The target is a virulence factor from Bacillota, possibly a single domain of it, with this sequence: MDSLESKKALNFDLNDSLLKKYYPSKNYKKGWSDLKKYFINNGFKHRQYSGYVSLYPISMAEVVQIIKKLSSNYTWLKYCVKEFDVTIVSDEYSMKSYIQPVDVFD

The starting binder is a nanobody (VHH) with this sequence: QWQLVESGGGLVQAGGSLRLSCTASGFTDRIRNAGWYRQTAGNEREWVAFIQSDGSTEYADSVKGRFTISRDNAKNTVYLQMNSLKPEDTAVYYCAASSRRSPVFSWGQGTPVTVSS

In silico complex, binder last:
């Protein structure tokens, strides 16, 4: 039996002043897109702002390995992180169909 | 580290079908979770489909009902059957996979698909 797995959500925040100081080029805001690209390339999809959610159930051990690899790839990251959190997600349901107008055919 | 090799891309008329293959080679570990992505020039890679080790599948809304992901564990291979192709499906298709030992995705080189109108 596989261990119970659930989707995981990532939220992180970087300090722009420290990113400007430690990012290896003058285009330091690229550090945000570096992380976005990394997570999209590792089975996550982008949500609002700097939030990401895994496309399929994944264990916390696997998430830790993905984050450790991120940190080794981007050695500047350790100086710039304000928050970097993982949340266990059970189910999410969109409520937009109850709020937004629906198309009506006559 | 293991290598993923995609094949099966090409030119096809709208409404046609293609079958993409992704085989892990040079490595004895088994594909655990695998997926297909696609990318057009100047855009981010777009997720298309995933298949998990237990056979569970998920699809992007844009391909549901037209594309089917499957796997052959004996061949360590993942397939993407693409039916009812549209010109907007034109992209380079990439295979990505994890194993139990390596949850970070490995990526193939990509296989181009062109759907003519």
């Amino acid at each position: 039996m596989d261990s119970l797995e659930s989707k995981k959500a990532l939220n992180f925040d970087l300090n722009d002043s420290l990113l400007k100081k430690y990012y290896p080029s003058k285009n330091y805001k690229k550090g945000w897109s570096d992380l976005k690209k990394y997570f999209i390339n590792n089975g996550f999809k982008h949500r609002q702002y700097s939030g990401y959610v895994s496309l399929y159930p994944i264990s916390m051990a696997e998430v830790v390995q993905i984050i450790k690899k991120l940190s080794s790839n981007y050695t500047w990251l350790k100086y710039c992180v304000k928050e970097f959190d993982v949340t266990i997600v059970s189910d999410e349901y969109s409520m937009k169909s109850y709020i937004q107008p629906v198309d009506v055919f006559d | 580290q293991w290598q993923l090799v995609e094949s099966g891309g090409g030119l096809v008329q709208a409404g046609g079908s293609l079958r993409l293959s992704c085989t892990a080679s040079g490595f004895t570990d088994r594909i655990r979770n695998a997926g297909w992505y696609r990318q057009t020039a100047g855009n981010e890679r777009e997720w298309v489909a995933f298949i998990q080790s237990d056979g569970s599948t998920e699809y992007a809304d844009s391909v549901k009902g037209r594309f089917t992901i499957s796997r052959d564990n004996a061949k360590n291979t993942v397939y993407l059957q693409m039916n009812s192709l549209k010109p907007e499906d034109t992209a380079v298709y990439y295979c990505a996979a994890s194993s139990r030992r390596s949850p970070v995705f490995s990526w193939g080189q990509g296989t181009p698909v062109t759907v003519s109108s």

Residues are numbered sequentially along each chain, not by an antibody convention. The site on the target includes a loop carrying Leu55, Tyr56 and Pro57, a helical surface formed by Glu62, Gln65, Ile66 and Lys69, and a stretch where helical Asn41 leads into the loop residues Asn42 and Gly43. Target Glu5, Lys7, Lys36 and Lys45 add further charged groups.

The starting nanobody meets target Tyr56 with residues from all three complementarity-determining regions (CDRs), while CDR3 also lies against the Glu62 helix. Framework residues reach target Lys36, Asn41 and Leu55. All structures here are computer models, and the effects on binding are predicted from them rather than measured. Each variant is built on the best design so far, called the current lead, and is compared with it.

The first variant swaps Arg100 to Ser in the binder's CDR3, and the change is predicted to be beneficial. Neither side chain keeps a steady contact with the target, so the contacts do not explain the gain. Replacing a long, charged side chain with a small polar one may affect the loop itself. Ser100 is carried forward.

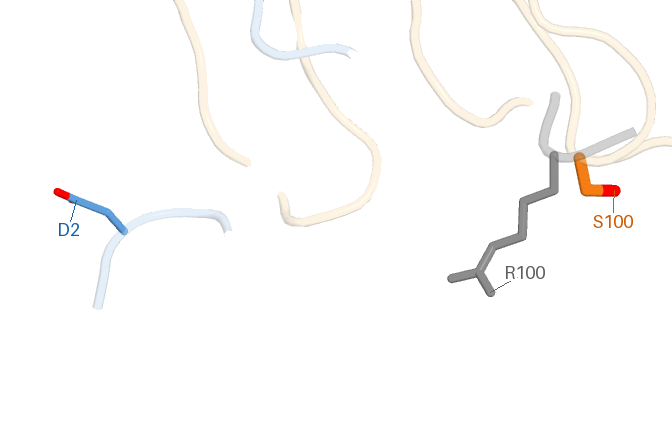
Binder Arg100 to Ser is shown with the old side chain in gray, the new one in orange and target Asp2 in blue. In every panel, a dashed line is a polar contact in that particular model; a bond that most other predictions lack is treated as absent in the text.

Swapping Phe105 to Ser, also in CDR3, is predicted to be strongly deleterious. In the current lead, the phenylalanine rests against target Asn42, Gly43 and Tyr56, and its backbone forms a hydrogen bond to Asn42. With serine, the nanobody cannot be placed reliably on the target. Serine has the same backbone groups, so the likely cause is loss of the ring's broad nonpolar surface. Phe105 stays.

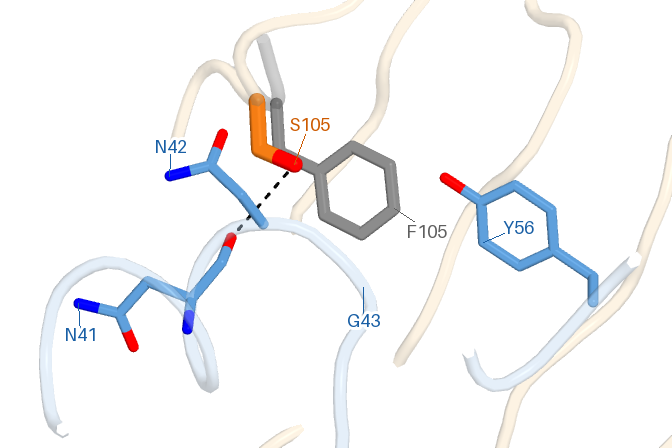
Binder Phe105 to Ser is shown with target Asn41, Asn42, Gly43 and Tyr56.

In CDR1, the swap of Asn33 to His is predicted to stabilize the complex. Both residues lie against target Tyr56, so the partner is unchanged. Histidine remains polar but offers a flat aromatic ring, which may fit the tyrosine better than a small amide does. This variant becomes the current lead, carrying His33 and Ser100.

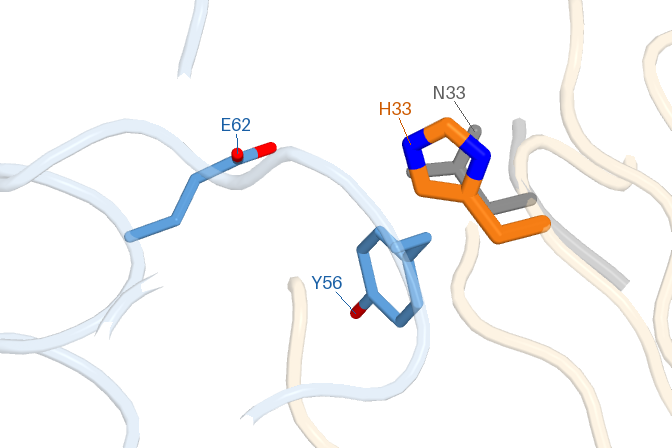
Binder Asn33 to His is shown with target Tyr56 and Glu62.

The next variant changes Ser102 to Lys in CDR3 and is predicted to destabilize the complex severely. The serine only grazes target Gln65, and the lysine variant has no dependable modelled arrangement. So slight a contact hardly explains the loss. The long, positively charged side chain may instead be difficult to accommodate where the loop approaches the helix. Ser102 is retained.

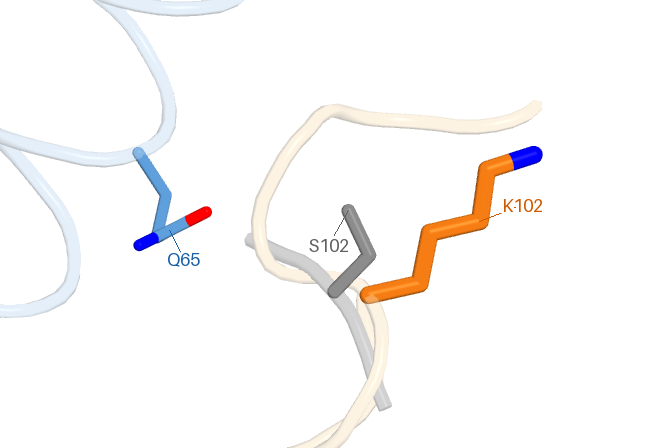
Binder Ser102 to Lys is shown with target Gln65.

Two CDR3 swaps come together in the following variant, Ser98 to Asn and Val104 to Leu, and the pair is predicted to be strongly beneficial. Ser98 has no lasting contact with the target, whereas the longer asparagine forms a hydrogen bond to target Tyr56. Leucine sits against target Ile66 and Lys69, as valine does, and its extra carbon may fill the space beside the isoleucine and the lysine's hydrocarbon stem more fully.

Elsewhere, binder Trp47 gains packing against target Lys45, binder Glu58 forms a salt bridge to that lysine, and binder Phe50 picks up a contact with target Leu55 that is also seen in the starting design. These changes suggest that the whole nanobody settles a little differently. Neither swap is tested alone, so the credit belongs to the pair. Asn98 and Leu104 both join the current lead.

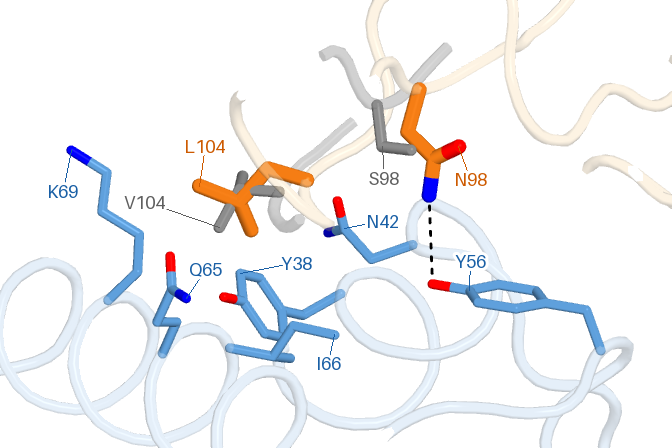
Binder Ser98 to Asn and Val104 to Leu are shown with target Tyr38, Asn42, Tyr56, Gln65, Ile66 and Lys69.

For Pro103 to Trp in CDR3, the predicted effect is strongly deleterious. The proline fits against target Glu62, Gln65 and Ile66, while the tryptophan variant yields no trustworthy placement. Proline is compact and restricts the backbone, so a bulky indole could both crowd the target helix and alter the shape of the binder loop. The swap is not kept.

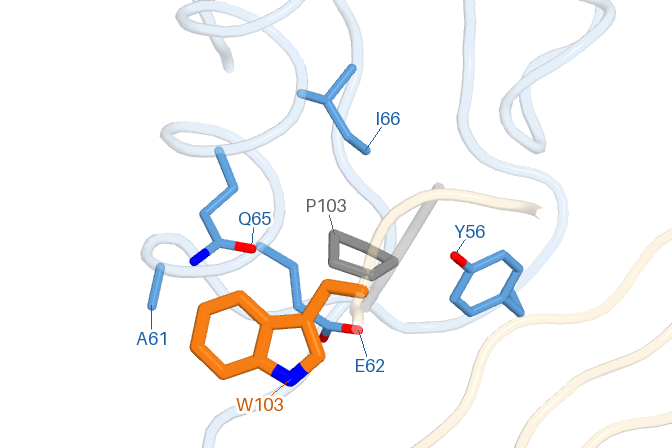
Binder Pro103 to Trp is shown with target Tyr56, Ala61, Glu62, Gln65 and Ile66.

At the same position, Pro103 to Phe is predicted to destabilize the complex greatly. Phenylalanine still touches target Glu62 and Gln65 but misses Ile66, and binder Phe105 loses its packing against target Asn41. A larger hydrophobic side chain thus loses the very contact with a hydrophobic residue that proline makes, which suggests a shift in how CDR3 sits. The current lead is unchanged.

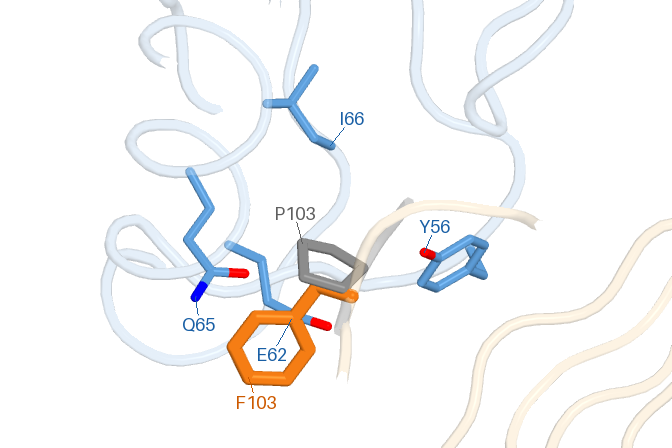
Binder Pro103 to Phe is shown with target Tyr56, Glu62, Gln65 and Ile66.

Changing Asn98 to Val in CDR3 is predicted to be deleterious. Valine is close to asparagine in size but has no polar side-chain group, and the hydrogen bond to target Tyr56 gives way to a glancing contact. Binder Arg32 also loses its salt bridge to target Glu5, and binder Trp47 its packing against target Lys45. The result supports a useful role for the hydrogen bond, although it does not divide the earlier gain between Asn98 and Leu104. Asn98 remains.

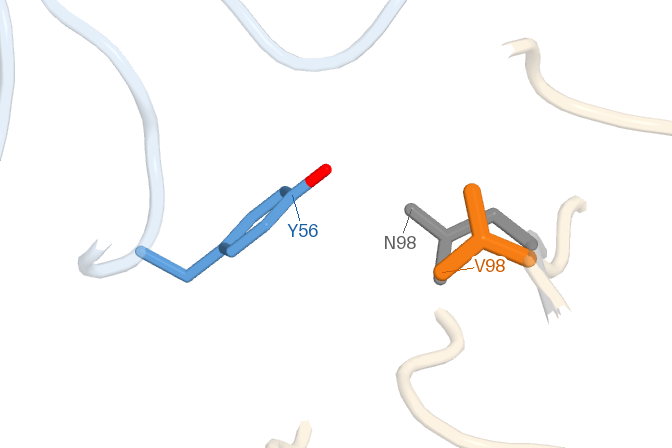
Binder Asn98 to Val is shown with target Tyr56.

The CDR3 swap of Pro103 to Arg is predicted to be highly deleterious. Arginine might seem a natural partner for target Glu62, but it only lies against that residue, without a salt bridge, and gives up target Gln65 and Ile66. Other losses follow: the salt bridge from binder Glu44 to target Lys36, the hydrogen bond from binder Asn98 to target Tyr56, and the packing of binder Leu104 against target Lys69. Tryptophan, phenylalanine and arginine are all larger than proline and all lack its backbone constraint, so either property could underlie their shared outcome. Pro103 is kept.

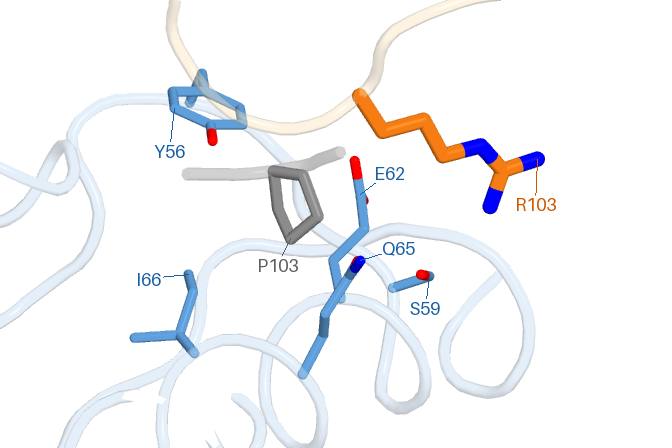
Binder Pro103 to Arg is shown with target Tyr56, Ser59, Glu62, Gln65 and Ile66.

A variant with Asn98 to Tyr is predicted to destabilize the complex markedly. The binder's asparagine forms a hydrogen bond to target Tyr56, but with tyrosine in its place no reliable binding geometry emerges. Tyrosine can form hydrogen bonds too, yet its hydroxyl lies at the far end of a rigid ring, probably too far out for a space that suits an amide. The swap is discarded.

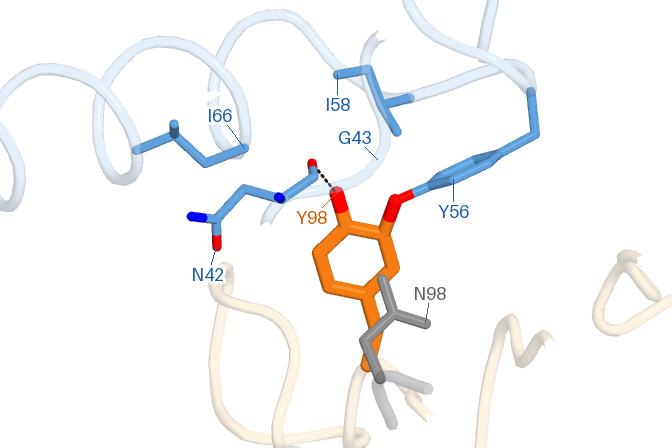
Binder Asn98 to Tyr is shown with target Asn42, Gly43, Tyr56, Ile58 and Ile66.

Combining Asn98 to Tyr with Phe105 to Tyr in CDR3 is predicted to be strongly deleterious. In the current lead both positions contact target Tyr56, and Phe105 also covers target Asn41, Asn42 and Gly43. The double variant cannot be positioned with confidence, so its contacts are unknown. Because Tyr98 alone produces a large loss, this result says little about an added hydroxyl at position 105. Neither swap is carried forward.

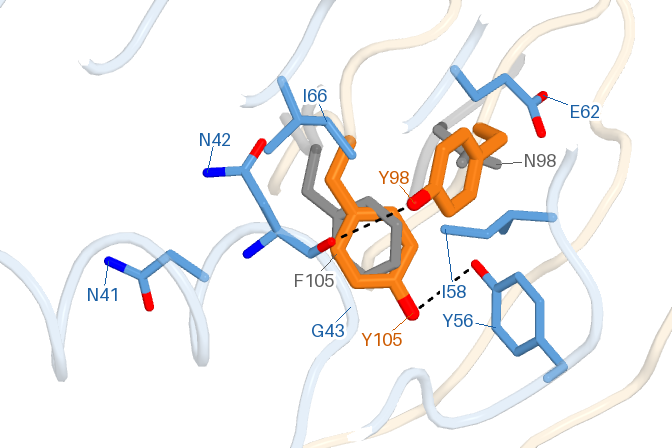
Binder Asn98 to Tyr and Phe105 to Tyr are shown with target Asn41, Asn42, Gly43, Tyr56, Ile58, Glu62 and Ile66.

With binder Phe105 to Asn, a large destabilization is predicted. Asparagine preserves the hydrogen bond from its own backbone to target Asn42 and adds one to the backbone of target Asn41, but the ring's packing against those residues, Gly43 and Tyr56 disappears. Binder Leu104 gains a contact with target Asn42, while binder Trp47 loses its contact with target Lys45. Together with the serine variant, this suggests that a smaller polar group cannot replace the ring, even when it finds a hydrogen bond partner. The current lead keeps Phe105.

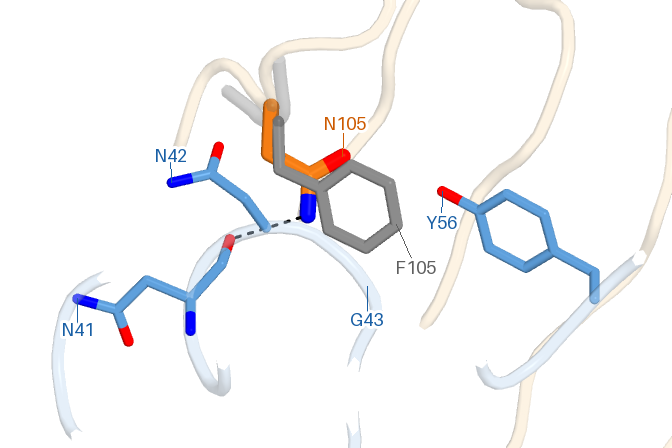
Binder Phe105 to Asn is shown with target Asn41, Asn42, Gly43 and Tyr56.

Arg32 to Ala, in CDR1, is predicted to be neutral. Arginine forms salt bridges with target Glu5 and Glu62, whereas alanine makes no persistent contact. The lost contacts alone would suggest a penalty. One possible explanation is that the attraction between these charges barely repays the cost of removing water from them and immobilizing a flexible side chain. With no clear gain, Arg32 stays.

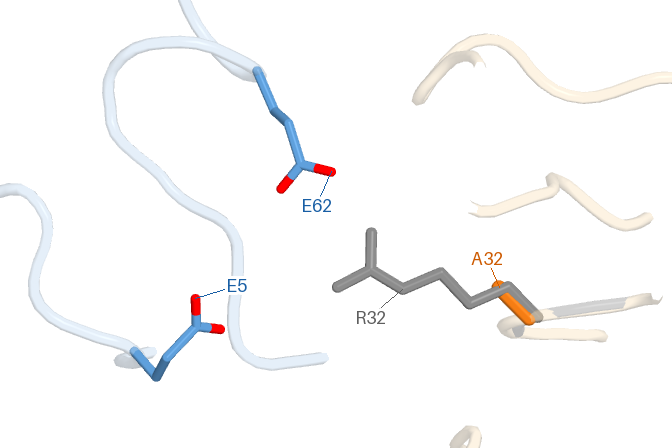
Binder Arg32 to Ala is shown with target Glu5 and Glu62.

In CDR2, swapping Gln52 to Phe is predicted to be severely deleterious. Glutamine lies against target Tyr56 and Pro57, while phenylalanine contacts Leu55 and Tyr56. Binder Tyr37 gains a hydrogen bond to the backbone of target Ile40, but binder Phe50 parts from target Tyr56, binder Phe105 parts from target Asn41, and the salt bridge from binder Glu58 to target Lys45 breaks. The new ring appears to compete for surface that Phe50 already occupies, disturbing the fit more widely. The swap is not adopted.

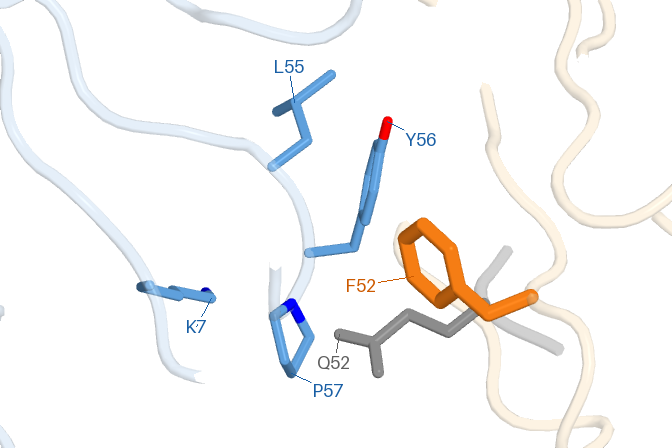
Binder Gln52 to Phe is shown with target Lys7, Leu55, Tyr56 and Pro57.

The nearby CDR2 swap of Phe50 to Tyr is predicted to destabilize the complex substantially. The ring still rests on target Leu55 and Tyr56, and the tyrosine adds a hydrogen bond to the Leu55 backbone. However, binder Trp47 and Glu58 both lose their contacts with target Lys45. Making room for the hydroxyl may shift this face of the nanobody, and burying a polar group has a cost that a new hydrogen bond need not repay. Phe50 is retained.

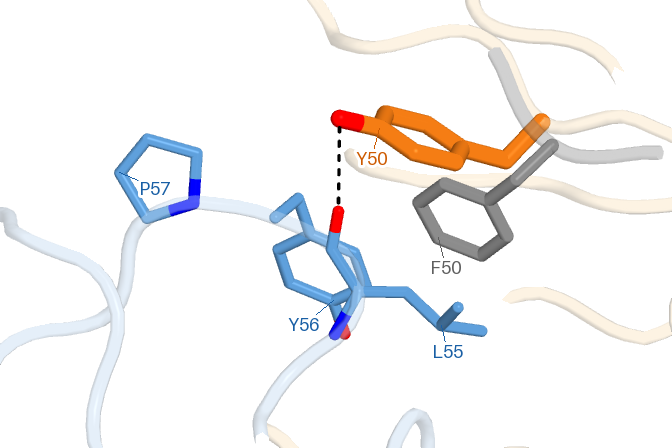
Binder Phe50 to Tyr is shown with target Leu55, Tyr56 and Pro57.

Changing Gln52 to Thr in CDR2 is predicted to leave the stability of the complex about the same. Threonine keeps the contact with target Tyr56 and gives up the one with Pro57, which therefore seems dispensable. Set beside the phenylalanine variant, this suggests that the position accepts a modest polar side chain more readily than a bulky ring. The current lead keeps Gln52.

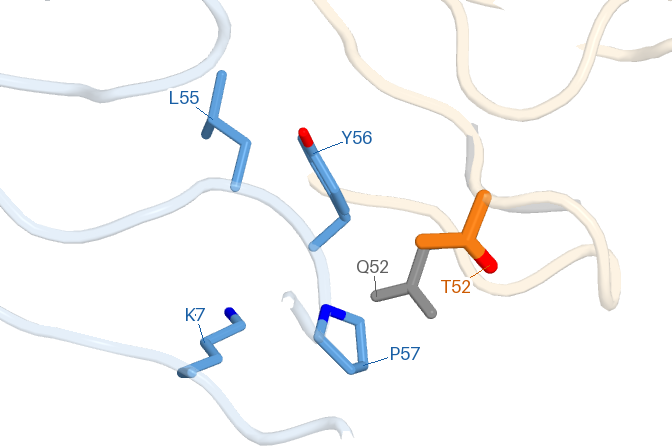
Binder Gln52 to Thr is shown with target Lys7, Leu55, Tyr56 and Pro57.

The best design overall carries Asn33 to His, Ser98 to Asn, Arg100 to Ser and Val104 to Leu. Its interface is modelled with confidence, and it is predicted to form a far more stable complex than the starting nanobody, although whether it really binds is unknown.

Its sequence is: QWQLVESGGGLVQAGGSLRLSCTASGFTDRIRHAGWYRQTAGNEREWVAFIQSDGSTEYADSVKGRFTISRDNAKNTVYLQMNSLKPEDTAVYYCAANSSRSPLFSWGQGTPVTVSS

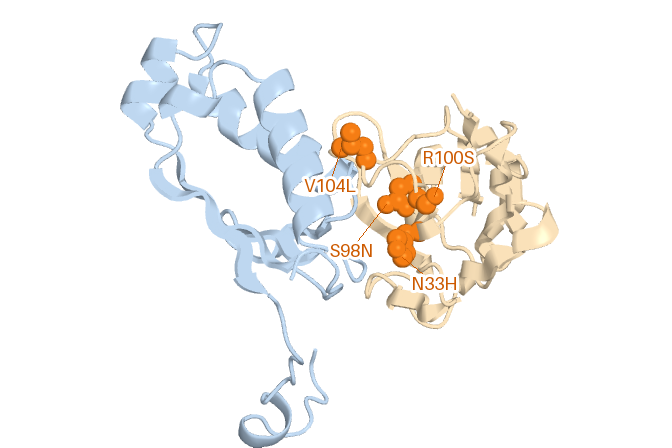
The whole final complex is shown with the target in pale blue, the binder in pale orange and the side chains that differ from the start as orange spheres.

Against this target, the predictions favor a binder that surrounds target Tyr56 with closely fitting side chains. On the nanobody, these are histidine at position 33, phenylalanine at 50, a compact hydrogen-bonding amide at 98, and phenylalanine at 105, which also covers the target from Asn41 to Gly43. Against the Glu62 helix, they favor proline at binder position 103 followed by an aliphatic residue at 104, where leucine is supported only in combination with Asn98. Serine is preferred to arginine at binder position 100 and to lysine at 102. Contacts from binder Trp47 and Glu58 to target Lys45 accompany the better fit, although no swap tests them directly.

There is some predicted freedom at binder position 32, where alanine does about as well as arginine, and at 52, where threonine can stand in for glutamine. The predictions argue against bulky rings at 52, 98 and 103, arginine at 103, valine at 98, small polar residues at 105 and an added hydroxyl at 50. Above all, they favor preserving the packing around target Tyr56 and the adjoining helix over adding a hydrogen bond or a larger side chain that disturbs it.